The target is a bacterial Nudix hydrolase domain-containing protein.

Target sequence: MSRSKELILLGQRIRALSQTGLVYSLSEYDTERYEELSRLSDEITALATGLKPDDVASGYRPAQEYVTPKVDIRAVVFNEKDEILLVREKMDGCWSLPGGWSDVGYSPKEVAAKEVKEETGLDVLPVRLLAVMDMSKHPHPAIPYYVYKFFILCELKGGSFTETFDILGKGFFRLEELPPLSLERVLPEQIQRMYAYYKHPGEDVYLD

Starting binder sequence: SEEDEDKVYRAAQIILLADRNAANGSQRGRSRRIQAKARELLRQMTDEAIERLKRVVYSLSPSMRELLESLLRQVGRL

Here is the predicted structure of the unmutated complex.
Amino acid sequence: MSRSKELILLGQRIRALSQTGLVYSLSEYDTERYEELSRLSDEITALATGLKPDDVASGYRPAQEYVTPKVDIRAVVFNEKDEILLVREKMDGCWSLPGGWSDVGYSPKEVAAKEVKEETGLDVLPVRLLAVMDMSKHPHPAIPYYVYKFFILCELKGGSFTETFDILGKGFFRLEELPPLSLERVLPEQIQRMYAYYKHPGEDVYLD
Amino acid sequence: SEEDEDKVYRAAQIILLADRNAANGSQRGRSRRIQAKARELLRQMTDEAIERLKRVVYSLSPSMRELLESLLRQVGRL
Repeated sequence: MSRSKELILLGQRIRALSQTGLVYSLSEYDTERYEELSRLSDEITALATGLKPDDVASGYRPAQEYVTPKVDIRAVVFNEKDEILLVREKMDGCWSLPGGWSDVGYSPKEVAAKEVKEETGLDVLPVRLLAVMDMSKHPHPAIPYYVYKFFILCELKGGSFTETFDILGKGFFRLEELPPLSLERVLPEQIQRMYAYYKHPGEDVYLD
Repeated sequence: SEEDEDKVYRAAQIILLADRNAANGSQRGRSRRIQAKARELLRQMTDEAIERLKRVVYSLSPSMRELLESLLRQVGRL
């Protein structure tokens, strides 16, 4: 793990704790402690980036609620030939599993089906959670958020590919011939693990 | 390389903070200072690291994408 990644993650952890503590603090002494911790997180991020601590601090707003990781939902769809459904993202021109940030008001299964429909036109039935992965524990490229990624197996039920504004391509791919992947969104080894879990449905959910 | 990965992490964080400060009108001067640090780092990055950074940043938001593209043009890397 790179030195900057370690420092940024520590800063994120301390900030999450301090901002959450400020939401619930009932005493001026605890408030002062959490404010000190927030400043320390800014100093750590400043060390990692070369920025001034005040310039780091100004990029954050006080939390209004308990601070939690972001949740990313990925749909895992295989066809009868054991090929995996991927979409080509307009934003980076690379391929990923259908999915995105979890939406308030939808369950993870509902998000998975919704994202497949919106991005590809296909109708799927979400059937099983295959994995929950802490993004920071896997060799994804750096992103400035702390993320849990949910991988949800979906059965293909119908529909047909439709054109969508933000998707440049869509298709089913053999695992041996994966296209260039959007590595922030999915890693090749994650696809291989999802395939193994798909073929062996009695296994437990993968957790980090 | 590990050095490339380190610079991508740093650059992504710097660009996020620049974007957040630019969105706050009272912090535009601070955003410009942060952008100067971003340009400094971008000049040191390999082409491969720049492409990795683009993939990260482009997936996050349109404003961050626009900011990165502007910075890359300013350092002659776009």

All structures and binding outcomes here are computed predictions, and none has been measured.

## Candidate 1: E5D

Problem: What does shortening an acidic side chain in binder helix 1, with E5D, do?

Solution: Predicted affinity holds steady. E5 only grazes target S2 and D5 makes no lasting contact, so little seems to be at stake. The starting design remains the running best.

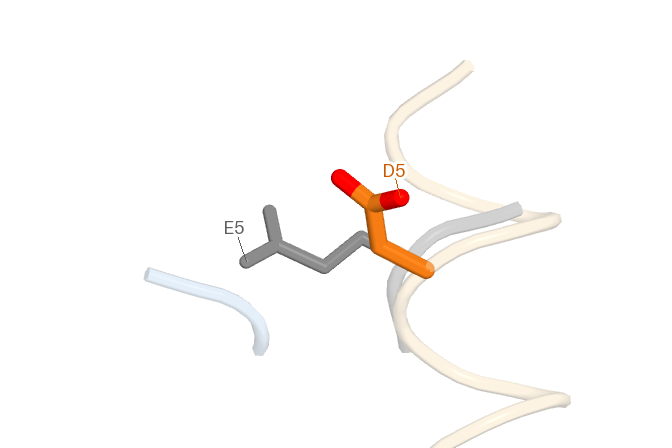
E5D, with the old side chain gray and the new one orange; target residues, blue in close-ups, are too distant to appear here. Dashes in these pictures mark polar contacts in a single prediction; some don't hold up in repeat predictions, and the text doesn't count them.

## Candidate 2: Q13R

Problem: How does Q13R, which adds a positive charge to helix 1, fare?

Solution: Predicted binding is weaker. Q13 rests against target I8, T45 and T49 and hydrogen-bonds to target Y60, whereas the mutant cannot be placed reliably. This uncharged patch probably suits a long, charged side chain poorly. Q13 stays.

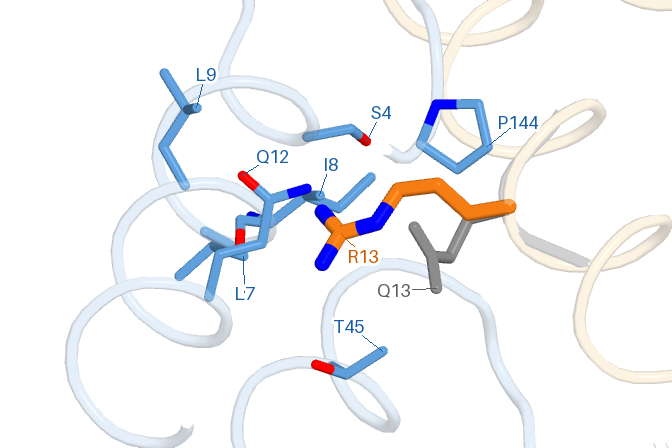
Q13R, laid onto the earlier design's pose, near target I8, T45 and P144.

## Candidate 3: R55Y

Problem: What if R55Y puts an aromatic ring in helix 3?

Solution: Predicted affinity decreases, so R55 is retained. The arginine lies against target D92, and with tyrosine the binding arrangement becomes uncertain. A flexible, positive side chain may be a better neighbor for that aspartate.

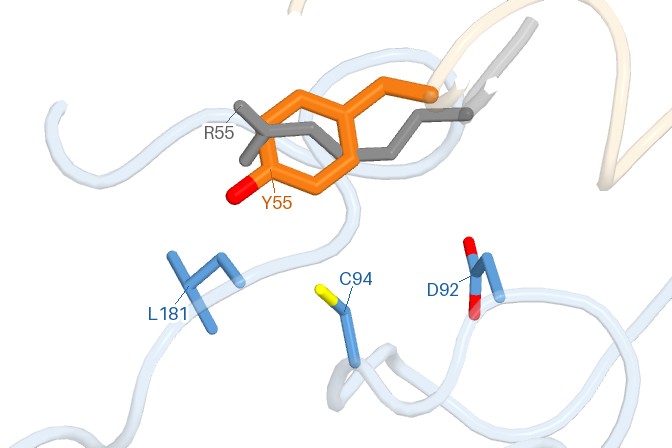
R55Y beside target D92, C94 and L181.

## Candidate 4: R10W

Problem: R10W brings tryptophan into helix 1. What follows?

Solution: The model predicts weaker binding. R10 contacts target S4 and A48, while the mutant finds no convincing position. Perhaps the rigid rings cannot fit where arginine can bend. The mutation is dropped.

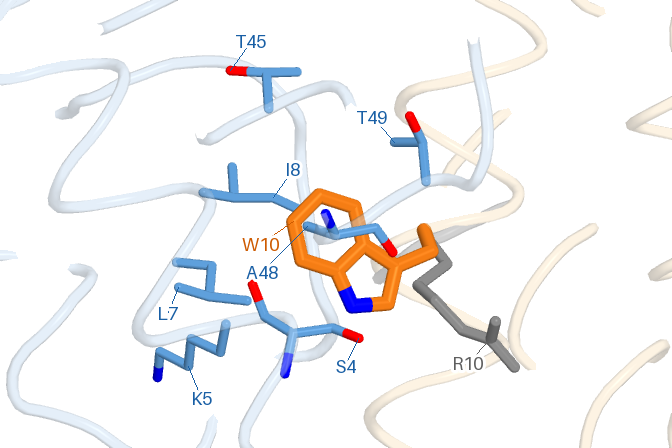
R10W, laid onto the earlier design's pose, near target S4, I8 and A48.

## Candidate 5: I34H

Problem: In helix 2, what is the effect of I34H?

Solution: It lowers predicted affinity, and I34 stays. Isoleucine sits against target L51 and D55; with histidine, the complex is unresolved. A polar ring is plausibly a poorer partner for the hydrophobic L51.

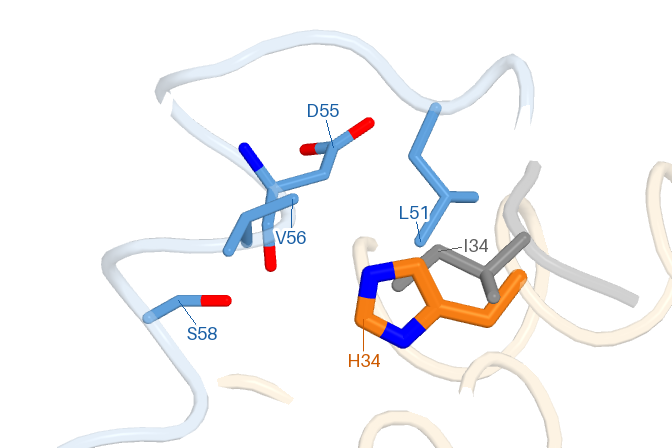
I34H among target L51, D55, V56 and S58.

## Candidate 6: Y9A

Problem: What happens when Y9A trims a helix 1 side chain to a methyl group?

Solution: Predicted affinity increases, making this the running best. Y9 touches target K5, I8 and A142 and hydrogen-bonds to K5, whereas A9 simply rests on K5. Binder R10 trades its packing on target A48 for a hydrogen bond to that residue's backbone, and binder V56 loses target A142. These contacts do not readily explain the gain, though the tyrosine may crowd the interface.

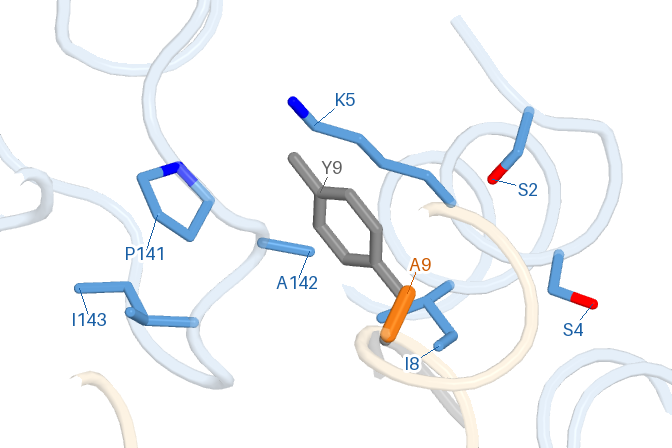
Y9A near target K5, I8 and A142.

## Candidate 7: L60Q

Problem: How does the design respond to L60Q, a polar substitution in helix 3?

Solution: Binding is predicted to weaken. L60 lies against target P144 and Y145, but glutamine keeps only Y145. Those rings likely prefer a nonpolar neighbor, and L60 stays.

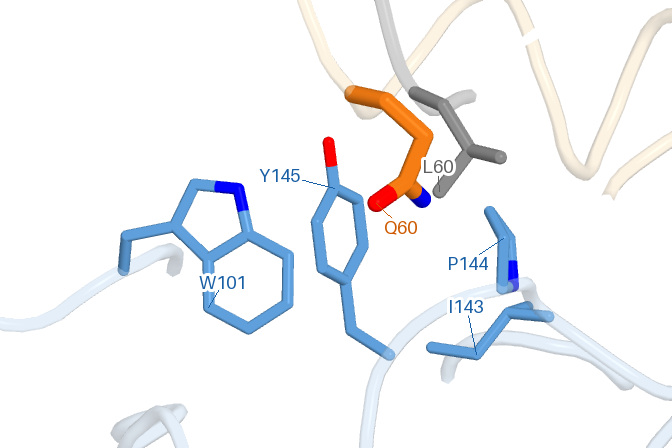
L60Q beside target I143, P144 and Y145.

## Candidate 8: D6N/R20K/S59D

Problem: What comes of exchanging polar residues across helices 1 and 3 with D6N/R20K/S59D?

Solution: Predicted affinity decreases sharply, and none is kept. In the running best, D6 hydrogen-bonds to the side chain and backbone of target S4, R20 to the backbone of target G59, and S59 to target E184. The mutant has no dependable binding geometry. Repulsion between binder D59 and target E184 is plausible, but no mutation can be singled out.

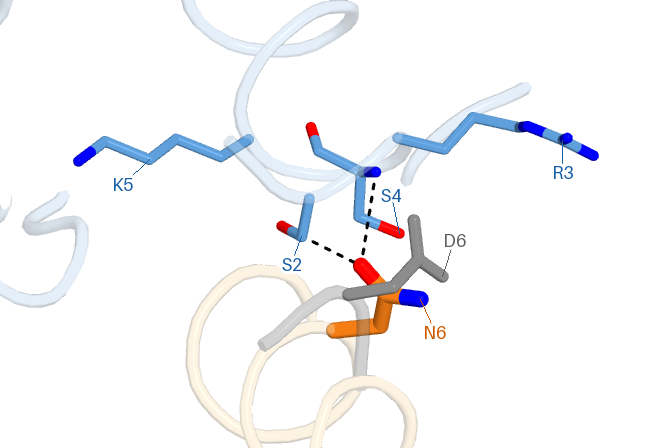
D6N near target S2, R3, S4 and K5.

## Candidate 9: A9S/V56K/L60V

Problem: Where does A9S/V56K/L60V, replacing three nonpolar residues, take the design?

Solution: Predicted binding is far weaker, and the running best stands. Binder A9 meets target K5, while binder V56 and L60 cover target P141, I143, P144 and Y145. No trustworthy complex emerges for the mutant. Adding charge and shortening a side chain beside this hydrophobic loop could both hurt, though the three effects cannot be separated.

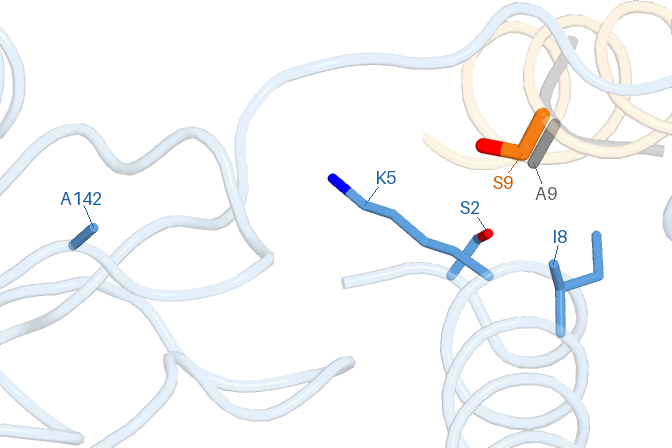
A9S near target S2, K5, I8 and A142.

## Candidate 10: R65K

Problem: R65K swaps one basic residue for another in helix 4. Does it matter?

Solution: Predicted affinity is about the same, so R65 stays. Arginine hydrogen-bonds to the backbone of target M91, which lysine only brushes. That bond appears dispensable.

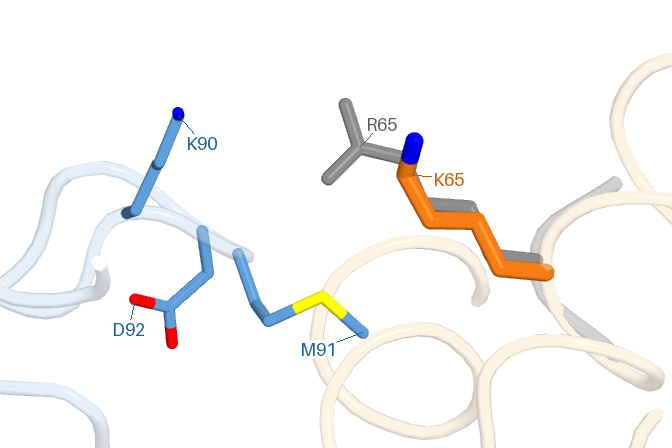
R65K beside target K90, M91 and D92.

## Candidate 11: E2S

Problem: What about E2S, which removes a charge near the binder's N-terminus?

Solution: There is little change in predicted binding. E2 skims target M1, S2 and R3, and serine skims only target S2, suggesting a peripheral position. The mutation is not adopted.

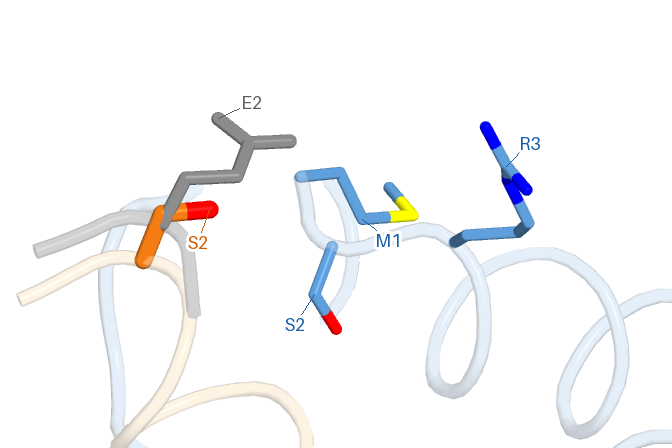
E2S near target M1, S2 and R3.

## Candidate 12: E5A

Problem: What if E5A removes the acid at binder position 5 altogether?

Solution: Predicted affinity is essentially unchanged, and E5 remains. In the running best, E5 now contacts target S2 and forms a salt bridge with target K5, while alanine scarcely reaches S2. The bridge may be worth little, as is common where water competes for both charges.

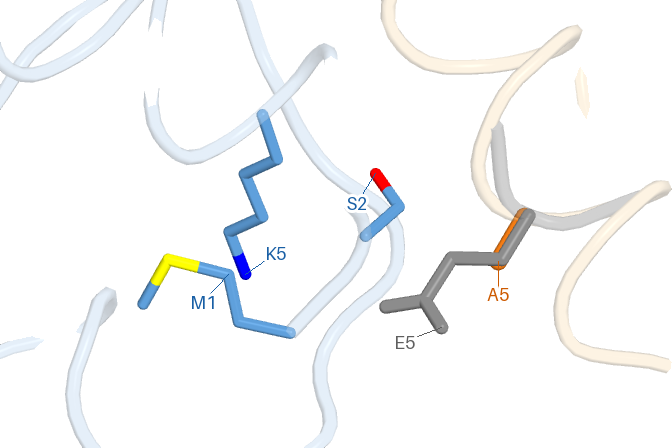
E5A near target M1, S2 and K5.

## Candidate 13: L16Y/N24Q/K37R

Problem: L16Y/N24Q/K37R enlarges side chains in helix 1, the following loop and helix 2. What is the net result?

Solution: Predicted binding is stronger, and all three enter the running best. L16 touches target P144, while Y16 also reaches target Y60 and Y145. Q24 hydrogen-bonds to the backbone of target S58, where N24 has no steady partner. R37, like lysine, rests on target L51. Binder R10 loses its hydrogen bond to target A48. This candidate alone cannot assign the credit.

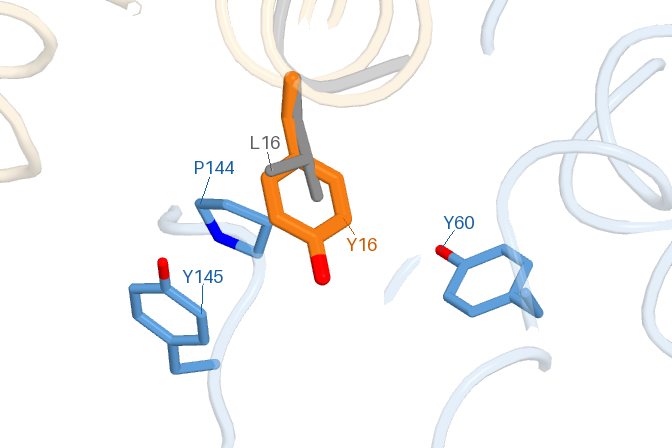
L16Y beside target Y60, P144 and Y145.

## Candidate 14: A12Q

Problem: What does a longer side chain in helix 1, from A12Q, do?

Solution: Predicted affinity decreases, so A12 stays. Alanine hardly reaches target A142, whereas glutamine lies against both A142 and I143. The added contact does not explain the loss.

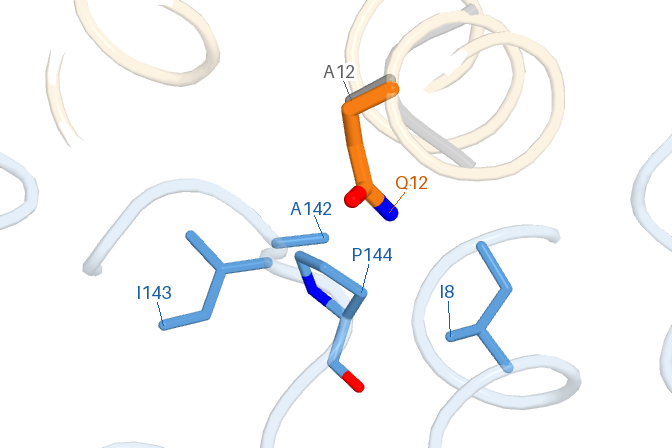
A12Q near target I8, A142, I143 and P144.

## Candidate 15: Y16L

Problem: What happens if Y16L restores leucine while binder Q24 and R37 remain?

Solution: Predicted binding is much weaker. Leucine still touches target P144 and Y145 but loses target Y60, and binder R10 regains its bond to the backbone of target A48 without compensating. This isolates Y16 as important in this design, probably because its ring bridges Y60 and the P144 loop. Y16 is kept.

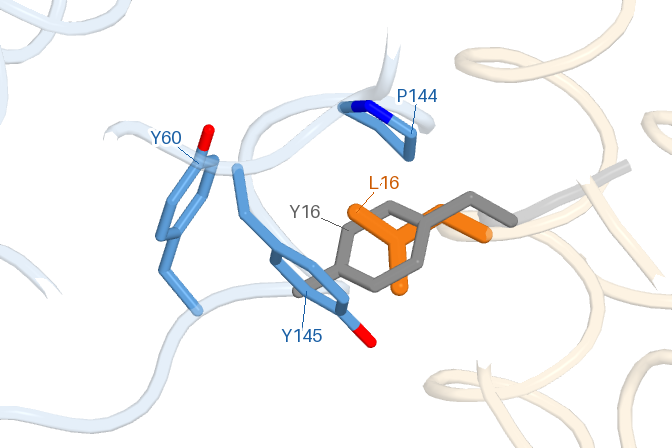
Y16L beside target Y60, P144 and Y145.

## Candidate 16: R37L

Problem: How does R37L, a hydrophobic substitution in helix 2, compare?

Solution: It leaves predicted affinity about level, and R37 stays. Both side chains contact target L51, with leucine adding target G50. A positive charge seems unnecessary here.

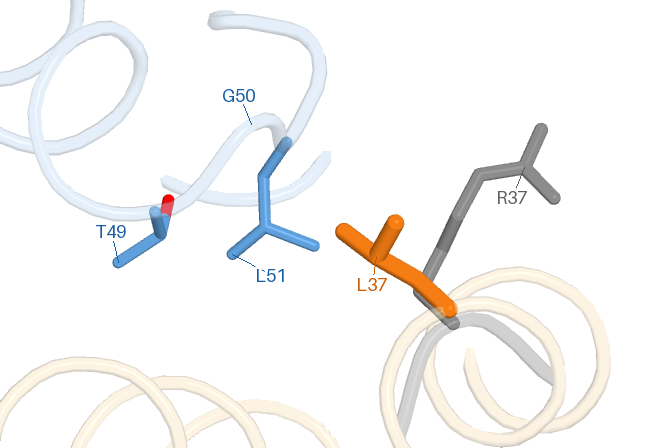
R37L near target T49, G50 and L51.

## Candidate 17: Q13M

Problem: What if Q13M replaces the helix 1 glutamine with a nonpolar side chain of similar length?

Solution: Predicted affinity increases, and M13 joins the running best. Methionine gives up the hydrogen bond to target Y60, keeps target I8, T45 and T49, and adds target P144. Together with Q13R, this suggests that the patch favors hydrophobic packing over polarity or charge.

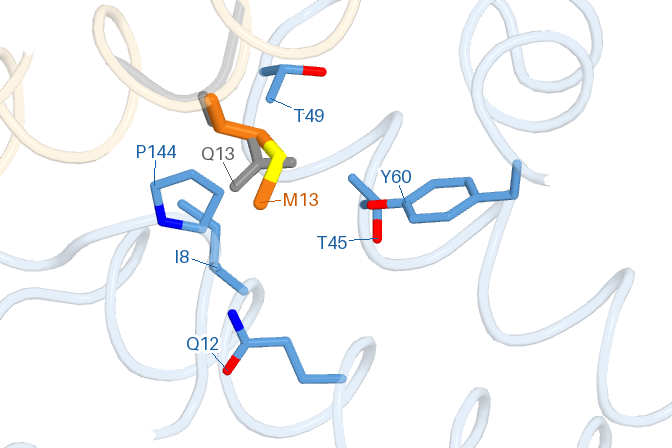
Q13M among target I8, T45, T49, Y60 and P144.

## Candidate 18: A12Q

Problem: How does A12Q fare on the present running best?

Solution: This time predicted binding is stronger, and the mutation is kept. Glutamine again turns a faint touch on target A142 into packing against A142 and I143, and binder A9 regains contact with target K5. Only Q13M distinguishes this design from candidate 14, so the effect depends on the neighboring residue. M13 may seat the helix in a way that accommodates Q12.

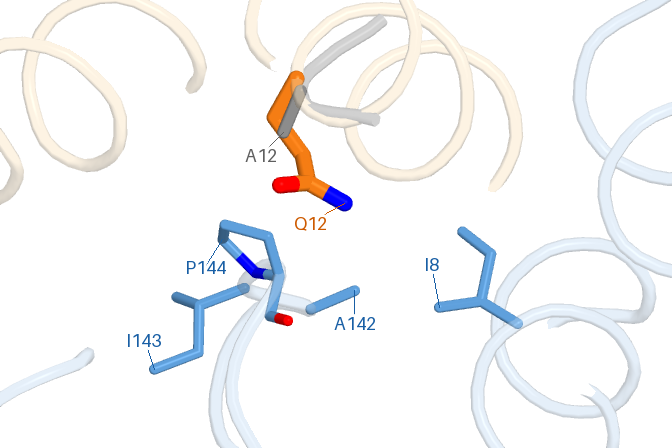
A12Q beside target I8, A142, I143 and P144.

## What this target wants

Candidate 18 is the best design overall, carrying Y9A/A12Q/Q13M/L16Y/N24Q/K37R, with far stronger predicted binding than the start.

Final binder sequence: SEEDEDKVARAQMIIYLADRNAAQGSQRGRSRRIQARARELLRQMTDEAIERLKRVVYSLSPSMRELLESLLRQVGRL

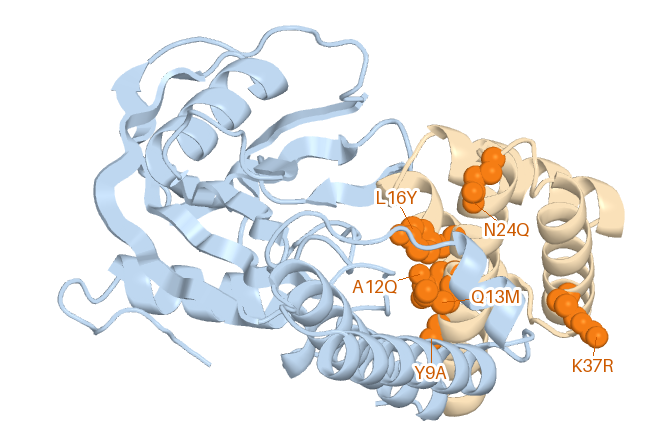
The final complex, with the target pale blue, the binder pale orange and side chains that differ from the start as orange spheres.

The predictions favor an interface built around binder helix 1: a small residue at 9, a flexible hydrophobic one at 13 against target I8, T45, T49 and P144, and tyrosine at 16 spanning target Y60, P144 and Y145. Glutamine at 12 is favored alongside M13 but not Q13.

Around this core, they favor nonpolar I34 against target L51 and nonpolar L60 against the target's P144 loop, with arginine at binder positions 10 and 55. Binder D6, R20 and S59 supply hydrogen bonds and V56 supplies packing, although the case for keeping them rests on combined mutations. Binder positions 2, 5, 37 and 65 tolerate the substitutions tried.

The predictions argue against arginine at binder position 13, leucine at 16, polar replacements at 34 or 60, and bulky aromatics at 9, 10 or 55. More contact does not always mean stronger predicted binding, and a mutation can deserve another look once its neighbor changes.